The target is a MarR family transcriptional regulator from a Chloroflexota bacterium.

Target sequence: MSRIQMPDDFYDQTPDANILATEAVMNTIRTADMLFDQIGRLLRPLNVSAAGGLVLGLLRDHGPMSPSVLSDRLIVTRATVTGVLDSLERRGFVRRSANPADRRGQIAEITPAGRQVLQELRTLIHGNEKAWASVLTDAELRTYIGLLHRIQDAVAPE

Starting minibinder sequence: SDEELREKLEKLADKLFEKYSDEEVMKIHNALGDKISKELNELKKKYPEQNVGVMAFFNPPIKAKIKFFLIIFEKLIERHKEKKKKQ

Predicted structure:
């Protein structure tokens, strides 16, 4: 099942539990998980992983970067970044060269082909957002966004 | 793939229910939620400029924990509904 539906008596031993709040939280997490999985499926015909798309985006926006900087920014292991860069370079989307600041290291740079595939990827993601958002009216979307902002304000660190 | 990860995590969840009662699995589920929250808070302290929530879904170990957390919860709901039908 793609949705989480909680029975009213799920927390029989916890009478103060707010079942509706729990259902809302779990469905928010479930929805985020589903949307990220869908992005991964959209990218498959482009032969670019979700992590690959993020690497291309960082390189486009910030210029050449070392694998260490990419690893830190993406919050993944150096081995994962190296594997992603190997794949992107094999496909011609990234070029690696000697790091001017560290001759034993490398920097990765996006190529013109990488910029083009990144644009195709962004077009697919935006089209997908339009498709799933079409099940909601503009008024419903505005209400949803407003509700999300209220929650974000309530849980933000002071 | 995400499909392969989901299958592995569902089998792992089934093994939990083979070994532990539903009440015990609920405690395991809650402890997993606490562990995920602690890991995300540590990442937020380390990378305060980044959207840690988005990055969690691209961090394979954290992504797997979130999926497992969801899978366990869904199975707890299904099992609860089945018990209530027999009563």

Nothing here is measured at the bench: every structure is predicted, and every outcome is a computed judgment of the interface.

The first step is F58V/L76E. Binder Phe58, in helix 3, rests against target Phe36, Ala50 and Leu54, while Leu76, in helix 4, grazes target Phe10. The variant ranks far lower than the start and cannot be placed reliably on the target. Valine may underfill the hydrophobic patch, or glutamate may be unwelcome beside an aromatic ring.

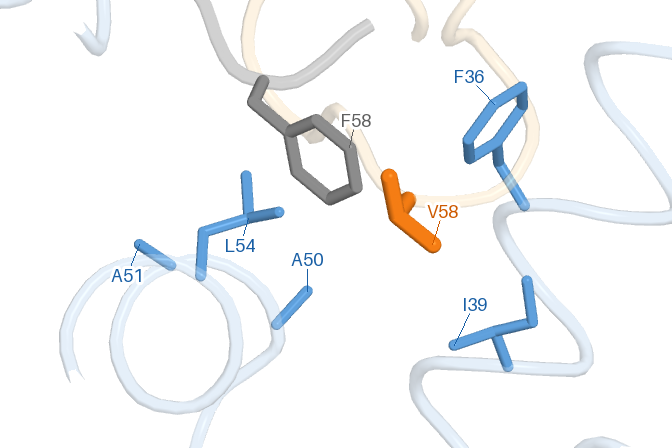
F58V laid onto the earlier pose near target Phe36, Ala50 and Leu54, with the old side chain gray, the new one orange and target residues blue. In every panel, a dashed line is a polar contact in that particular model; some don't hold up in repeat predictions, and the text doesn't count them.

K67N/E74Y replaces two charges in helix 4: Lys67 forms salt bridges with target Asp33 and Asp37, and Glu74 with target Arg30. The ranking is essentially unchanged, and the start remains the incumbent. Asn67 hydrogen-bonds to target Asp33, which also gains a bridge from binder Lys63, and Tyr74 meets target Met1 and Ser2. These gains may offset the lost ion pairs.

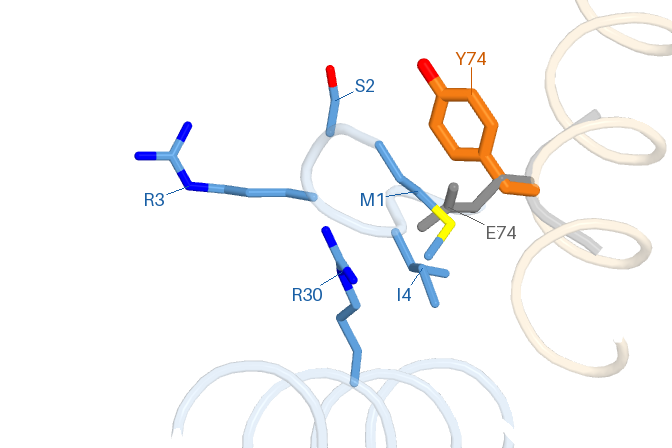
E74Y with target Met1, Ser2 and Arg30.

In L43K/F58M, Leu43 of helix 2 has no regular partner, and Phe58 occupies the patch around target Phe36. This pair ranks higher and becomes the incumbent. Lys43 engages the carboxylate and backbone of target Asp72 and leans on target Ile75, while Met58 keeps the ring's partners. Either the new contacts or methionine's flexible fit could be responsible.

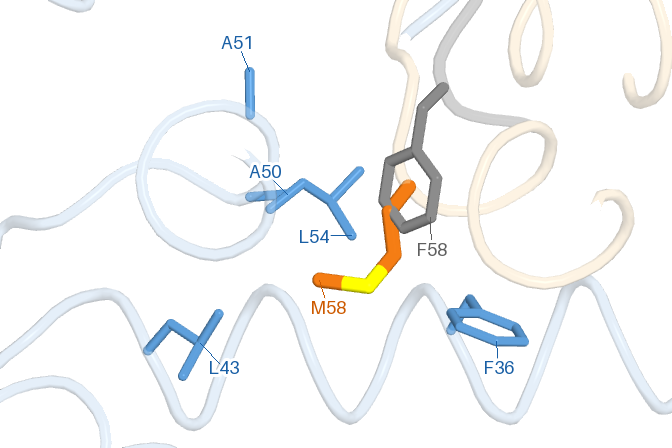
F58M with target Phe36, Ala50 and Leu54.

Y47D/Q50T alters the loop after helix 2, where Tyr47 hydrogen-bonds to target Asp72 and Gln50 to target Arg73. The result ranks lower. Asp47 hardly reaches the target, and Thr50 lies against target Ile75. The lost hydrogen bonds probably matter, as may placing an acid near target Asp72.

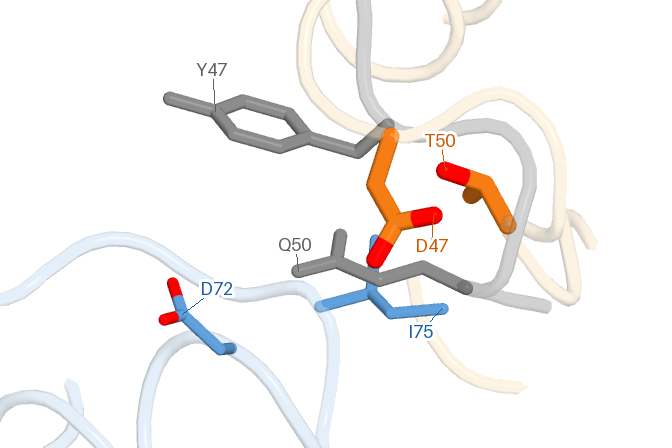
Y47D/Q50T near target Asp72 and Ile75, with the old binder laid onto the new pose.

Next comes F57I/F73I. Phe57, in helix 3, covers target Ala32, Asp33 and Phe36; Phe73, in helix 4, nestles among target Ile4, Met6, Phe10, Thr22 and Met26. The design ranks lower than the incumbent. Ile57 retains only target Phe36, and Ile73 only target Phe10, suggesting that hydrophobicity without a ring's reach is insufficient.

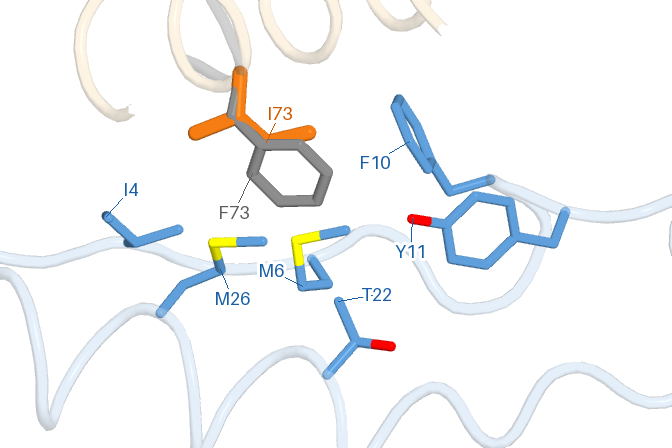
F73I with target Ile4, Met6, Phe10 and Met26.

Y47L/E74N changes Tyr47, which lies along target Asp72 and Arg73, and Glu74, the partner of target Arg30. A lower ranking follows. Both new side chains merely brush the target, and binder Gln50 loses its bond to the backbone of target Arg73. The likely cost is giving up polar contacts with little in return.

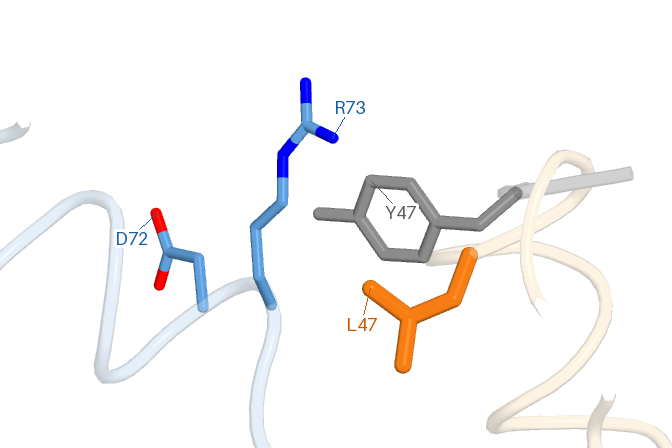
Y47L with target Asp72 and Arg73.

With L40I/K67L, the edits fall on Leu40 of helix 2, just within reach of target Ile75, and Lys67, paired with target Asp33 and Asp37. The variant ranks far lower. Ile40 has no stable contact, Leu67 only skims target Asp33, and binder Lys63 loses its bridge there too. Leaving these acids without partners is a plausible cause.

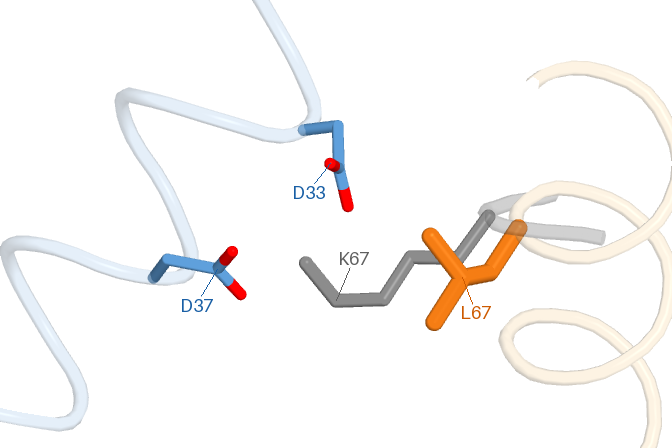
K67L with target Asp33 and Asp37.

I62S/I77V shortens two helix 4 residues: Ile62, against target Ile75, and Ile77, against target Phe10. This step ranks far below the incumbent. Ser62 makes no lasting contact, whereas Val77 touches target Met6 and Phe10. Binder Lys43 also slips off target Ile75, so looser packing there is the likelier explanation, though the edits are not tested separately.

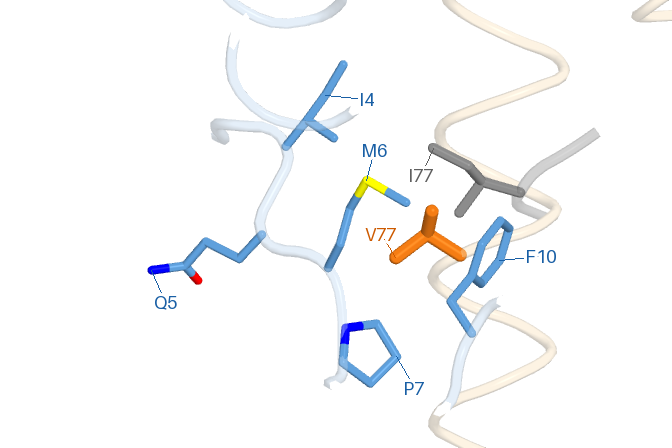
I77V with target Met6 and Phe10.

K43E/K46Y replaces two helix 2 lysines that both form salt bridges with target Asp72. It ranks lower. Glu43 makes only glancing contact with target Ile75 and Val76, and Tyr46 finds no consistent partner. Removing both positive charges and adding a negative one presumably suits this acidic site poorly.

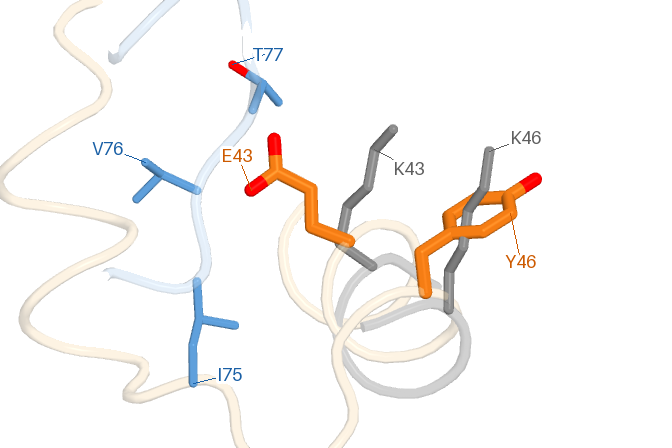
K43E/K46Y near target Ile75, Val76 and Thr77, with the old binder laid onto the new pose.

In Q50L/K81F, Gln50 starts out bonded to the side chain and backbone of target Arg73, while Lys81 of helix 4 grazes target Gln5 and Pro7. The pair ranks lower. Phe81 settles against target Pro7, but Leu50 scarcely meets target Leu58 and Arg73. The added packing apparently fails to repay the loop's lost hydrogen bonds.

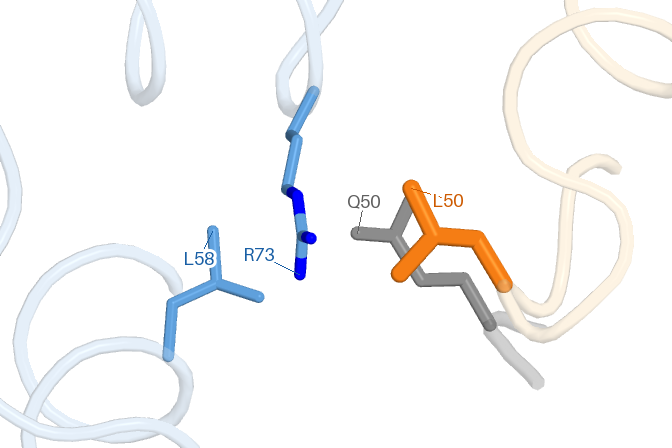
Q50L with target Leu58 and Arg73.

K43R/E49D preserves both charges. Lys43 contacts target Asp72 and Ile75, and Glu49, in the loop, has no settled partner. The variant ranks higher, and both edits are carried forward. Arg43 repeats lysine's contacts, while Asp49 gains a hydrogen bond to target His62 and a salt bridge with target Arg73. The shorter acid seems better positioned, although arginine may contribute.

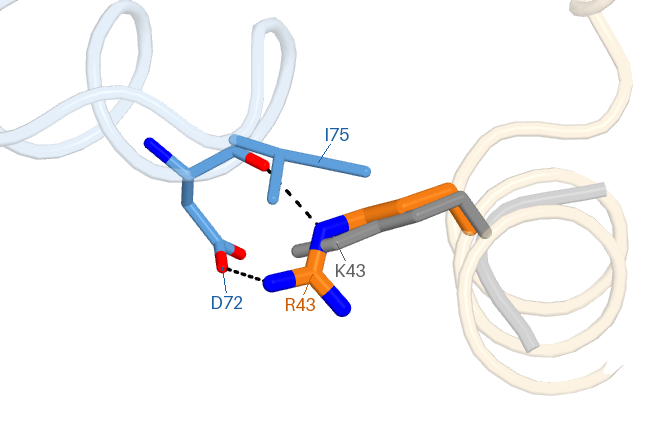
K43R with target Asp72 and Ile75.

Q50N/I77F shortens Gln50, bonded to target Arg73, and enlarges Ile77, which rests on target Phe10. The ranking is far lower. Asn50 keeps the backbone hydrogen bond but loses the side-chain one, and Phe77 leaves target Phe10 for target Gln5, Met6 and Pro7. The ring may be too bulky for isoleucine's place.

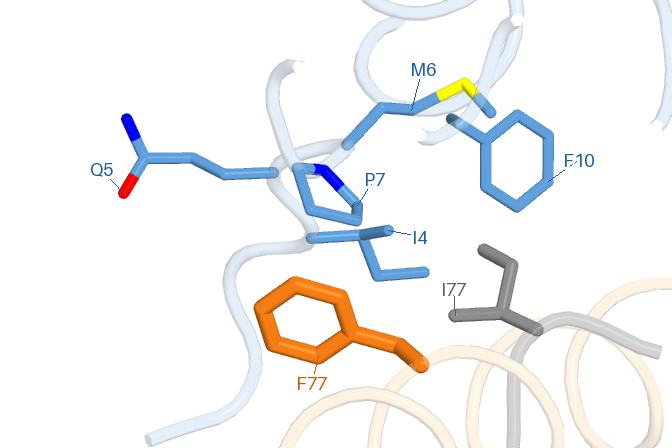
I77F with target Gln5, Met6, Pro7 and Phe10.

Y47Q/K67Y returns to Tyr47, hydrogen-bonded to target Asp72, and Lys67, bridging target Asp33 and Asp37. This combination ranks far lower. Gln47 touches target Asp72 and Ile75, and Tyr67 target Asp33, neither with a polar bond. Binder Arg43 also releases target Asp72, so weaker pairing at both acidic sites probably contributes.

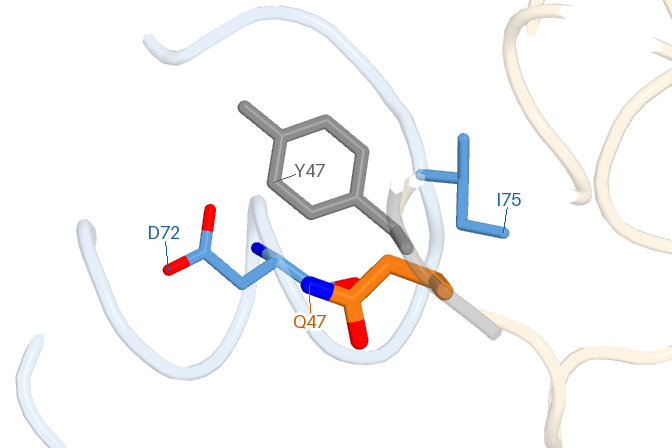
Y47Q near target Asp72 and Ile75, with the old binder laid onto the new pose.

R43L/Y47N replaces two partners of target Asp72, the salt-bridging Arg43 and the hydrogen-bonding Tyr47. The design ranks higher and takes over as incumbent. Leu43 now lies against target Leu74 and Ile75. Asn47 bonds to the side chain and backbone of target Arg73, relieving binder Gln50 of that role, and binder Lys46 settles across target Asp72, Arg73 and Ile75. Leucine had no regular contact in the start, so its fit appears to depend on its neighbors.

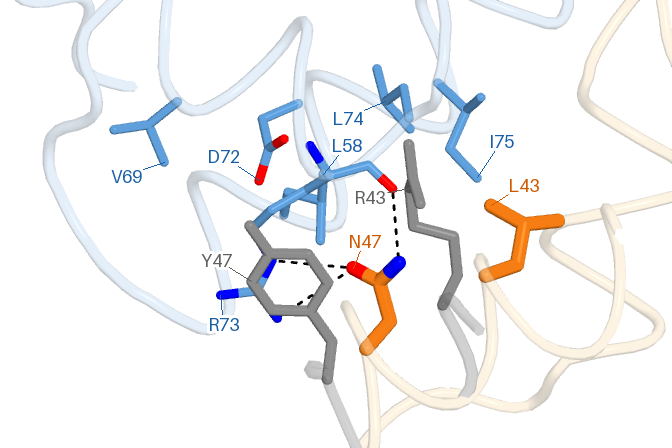
R43L/Y47N with target Asp72, Arg73, Leu74 and Ile75.

N47H/H80F changes Asn47, bonded to target Arg73, and His80 of helix 4, which hydrogen-bonds to target Asp9 and touches target Pro7 and Phe10. The result ranks far lower. His47 shifts to target Asp72 and Ile75, binder Lys46 loses its salt bridge, and Phe80 keeps the packing without the hydrogen bond. Disrupted polar contacts at either site could explain the drop.

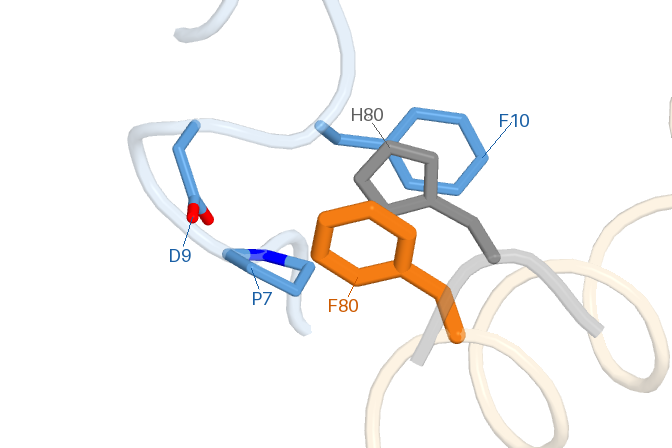
H80F with target Pro7, Asp9 and Phe10.

F73Y/E74D adds a hydroxyl to Phe73, seated among target Ile4, Met6, Phe10 and Met26, and shortens Glu74, which engages target Ser2 and Arg30. It ranks lower than the incumbent. Tyr73 gains a hydrogen bond to target Tyr11 but loses target Ile4, and Asp74 keeps only the salt bridge. A poorer hold on the target's N-terminal segment may be the reason.

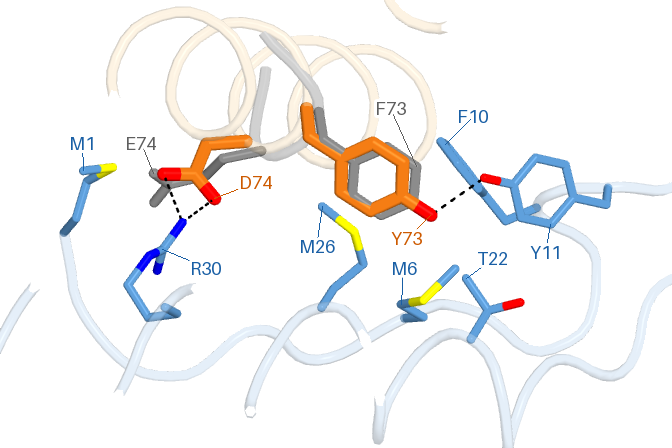
F73Y/E74D with target Met6, Phe10, Tyr11, Met26 and Arg30.

N59Y/K67S involves Asn59, a loop residue bonded to the backbone of target Leu74, and Lys67, paired with target Asp33 and Asp37. The variant ranks far lower. Tyr59 keeps its bond and adds contacts with target Leu54, Ile75 and Val76, while Ser67 hydrogen-bonds to target Asp33. Lost salt bridges may count, but Asn67 was tolerated without them. Tyrosine may also displace binder Met58 and Pro60, which lose packing; the contacts do not settle the cause.

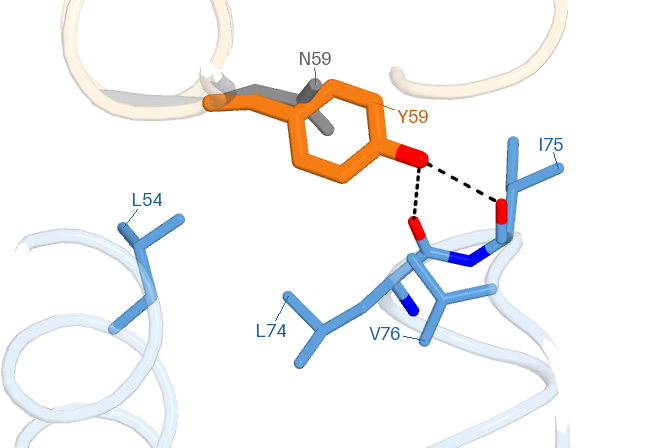
N59Y with target Leu54, Leu74, Ile75 and Val76.

The best design is the incumbent left by R43L/Y47N. It carries Y47N/E49D/F58M, with position 43 back at leucine, has a confidently predicted interface and ranks far higher than the start.

Final sequence: SDEELREKLEKLADKLFEKYSDEEVMKIHNALGDKISKELNELKKKNPDQNVGVMAFMNPPIKAKIKFFLIIFEKLIERHKEKKKKQ

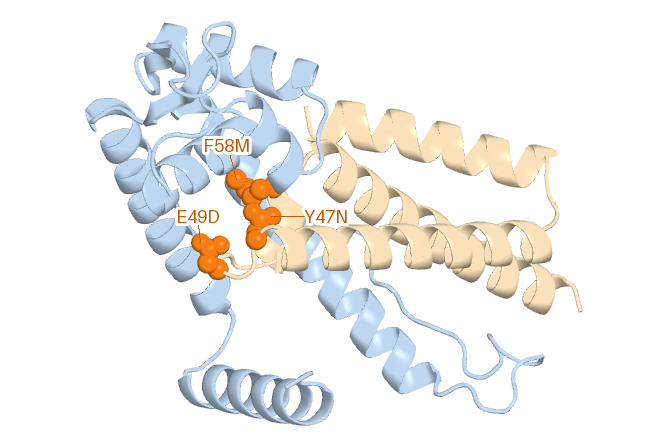
The final complex, with the target pale blue, the binder pale orange and the side chains of Y47N/E49D/F58M as orange spheres.

The predictions favor a binder that covers two hydrophobic areas, although paired edits make each single preference an inference. Around target Phe36, they favor phenylalanine at binder position 57 and a large nonpolar side chain, such as methionine, at 58. Around target Phe10, they favor binder Phe73 and Ile77. Variants that shrink these residues, or enlarge the latter two, rank lower.

Nearby, the favored side chains match the target's charges and hydrogen-bonding groups: binder Lys63 and Lys67 face target Asp33 and Asp37, Glu74 faces target Arg30, His80 faces target Asp9, and Lys46 faces target Asp72. In the binder's loop, short polar Asn47 and Asp49 engage target Arg73, with glutamine retained at 50. Binder position 43 accepts a cation or, with this loop, leucine, and 62 is best left as isoleucine. The predictions argue against acids at binder positions 43 and 47, leucine or tyrosine at 67, and trading the loop's hydrogen bonds for packing alone.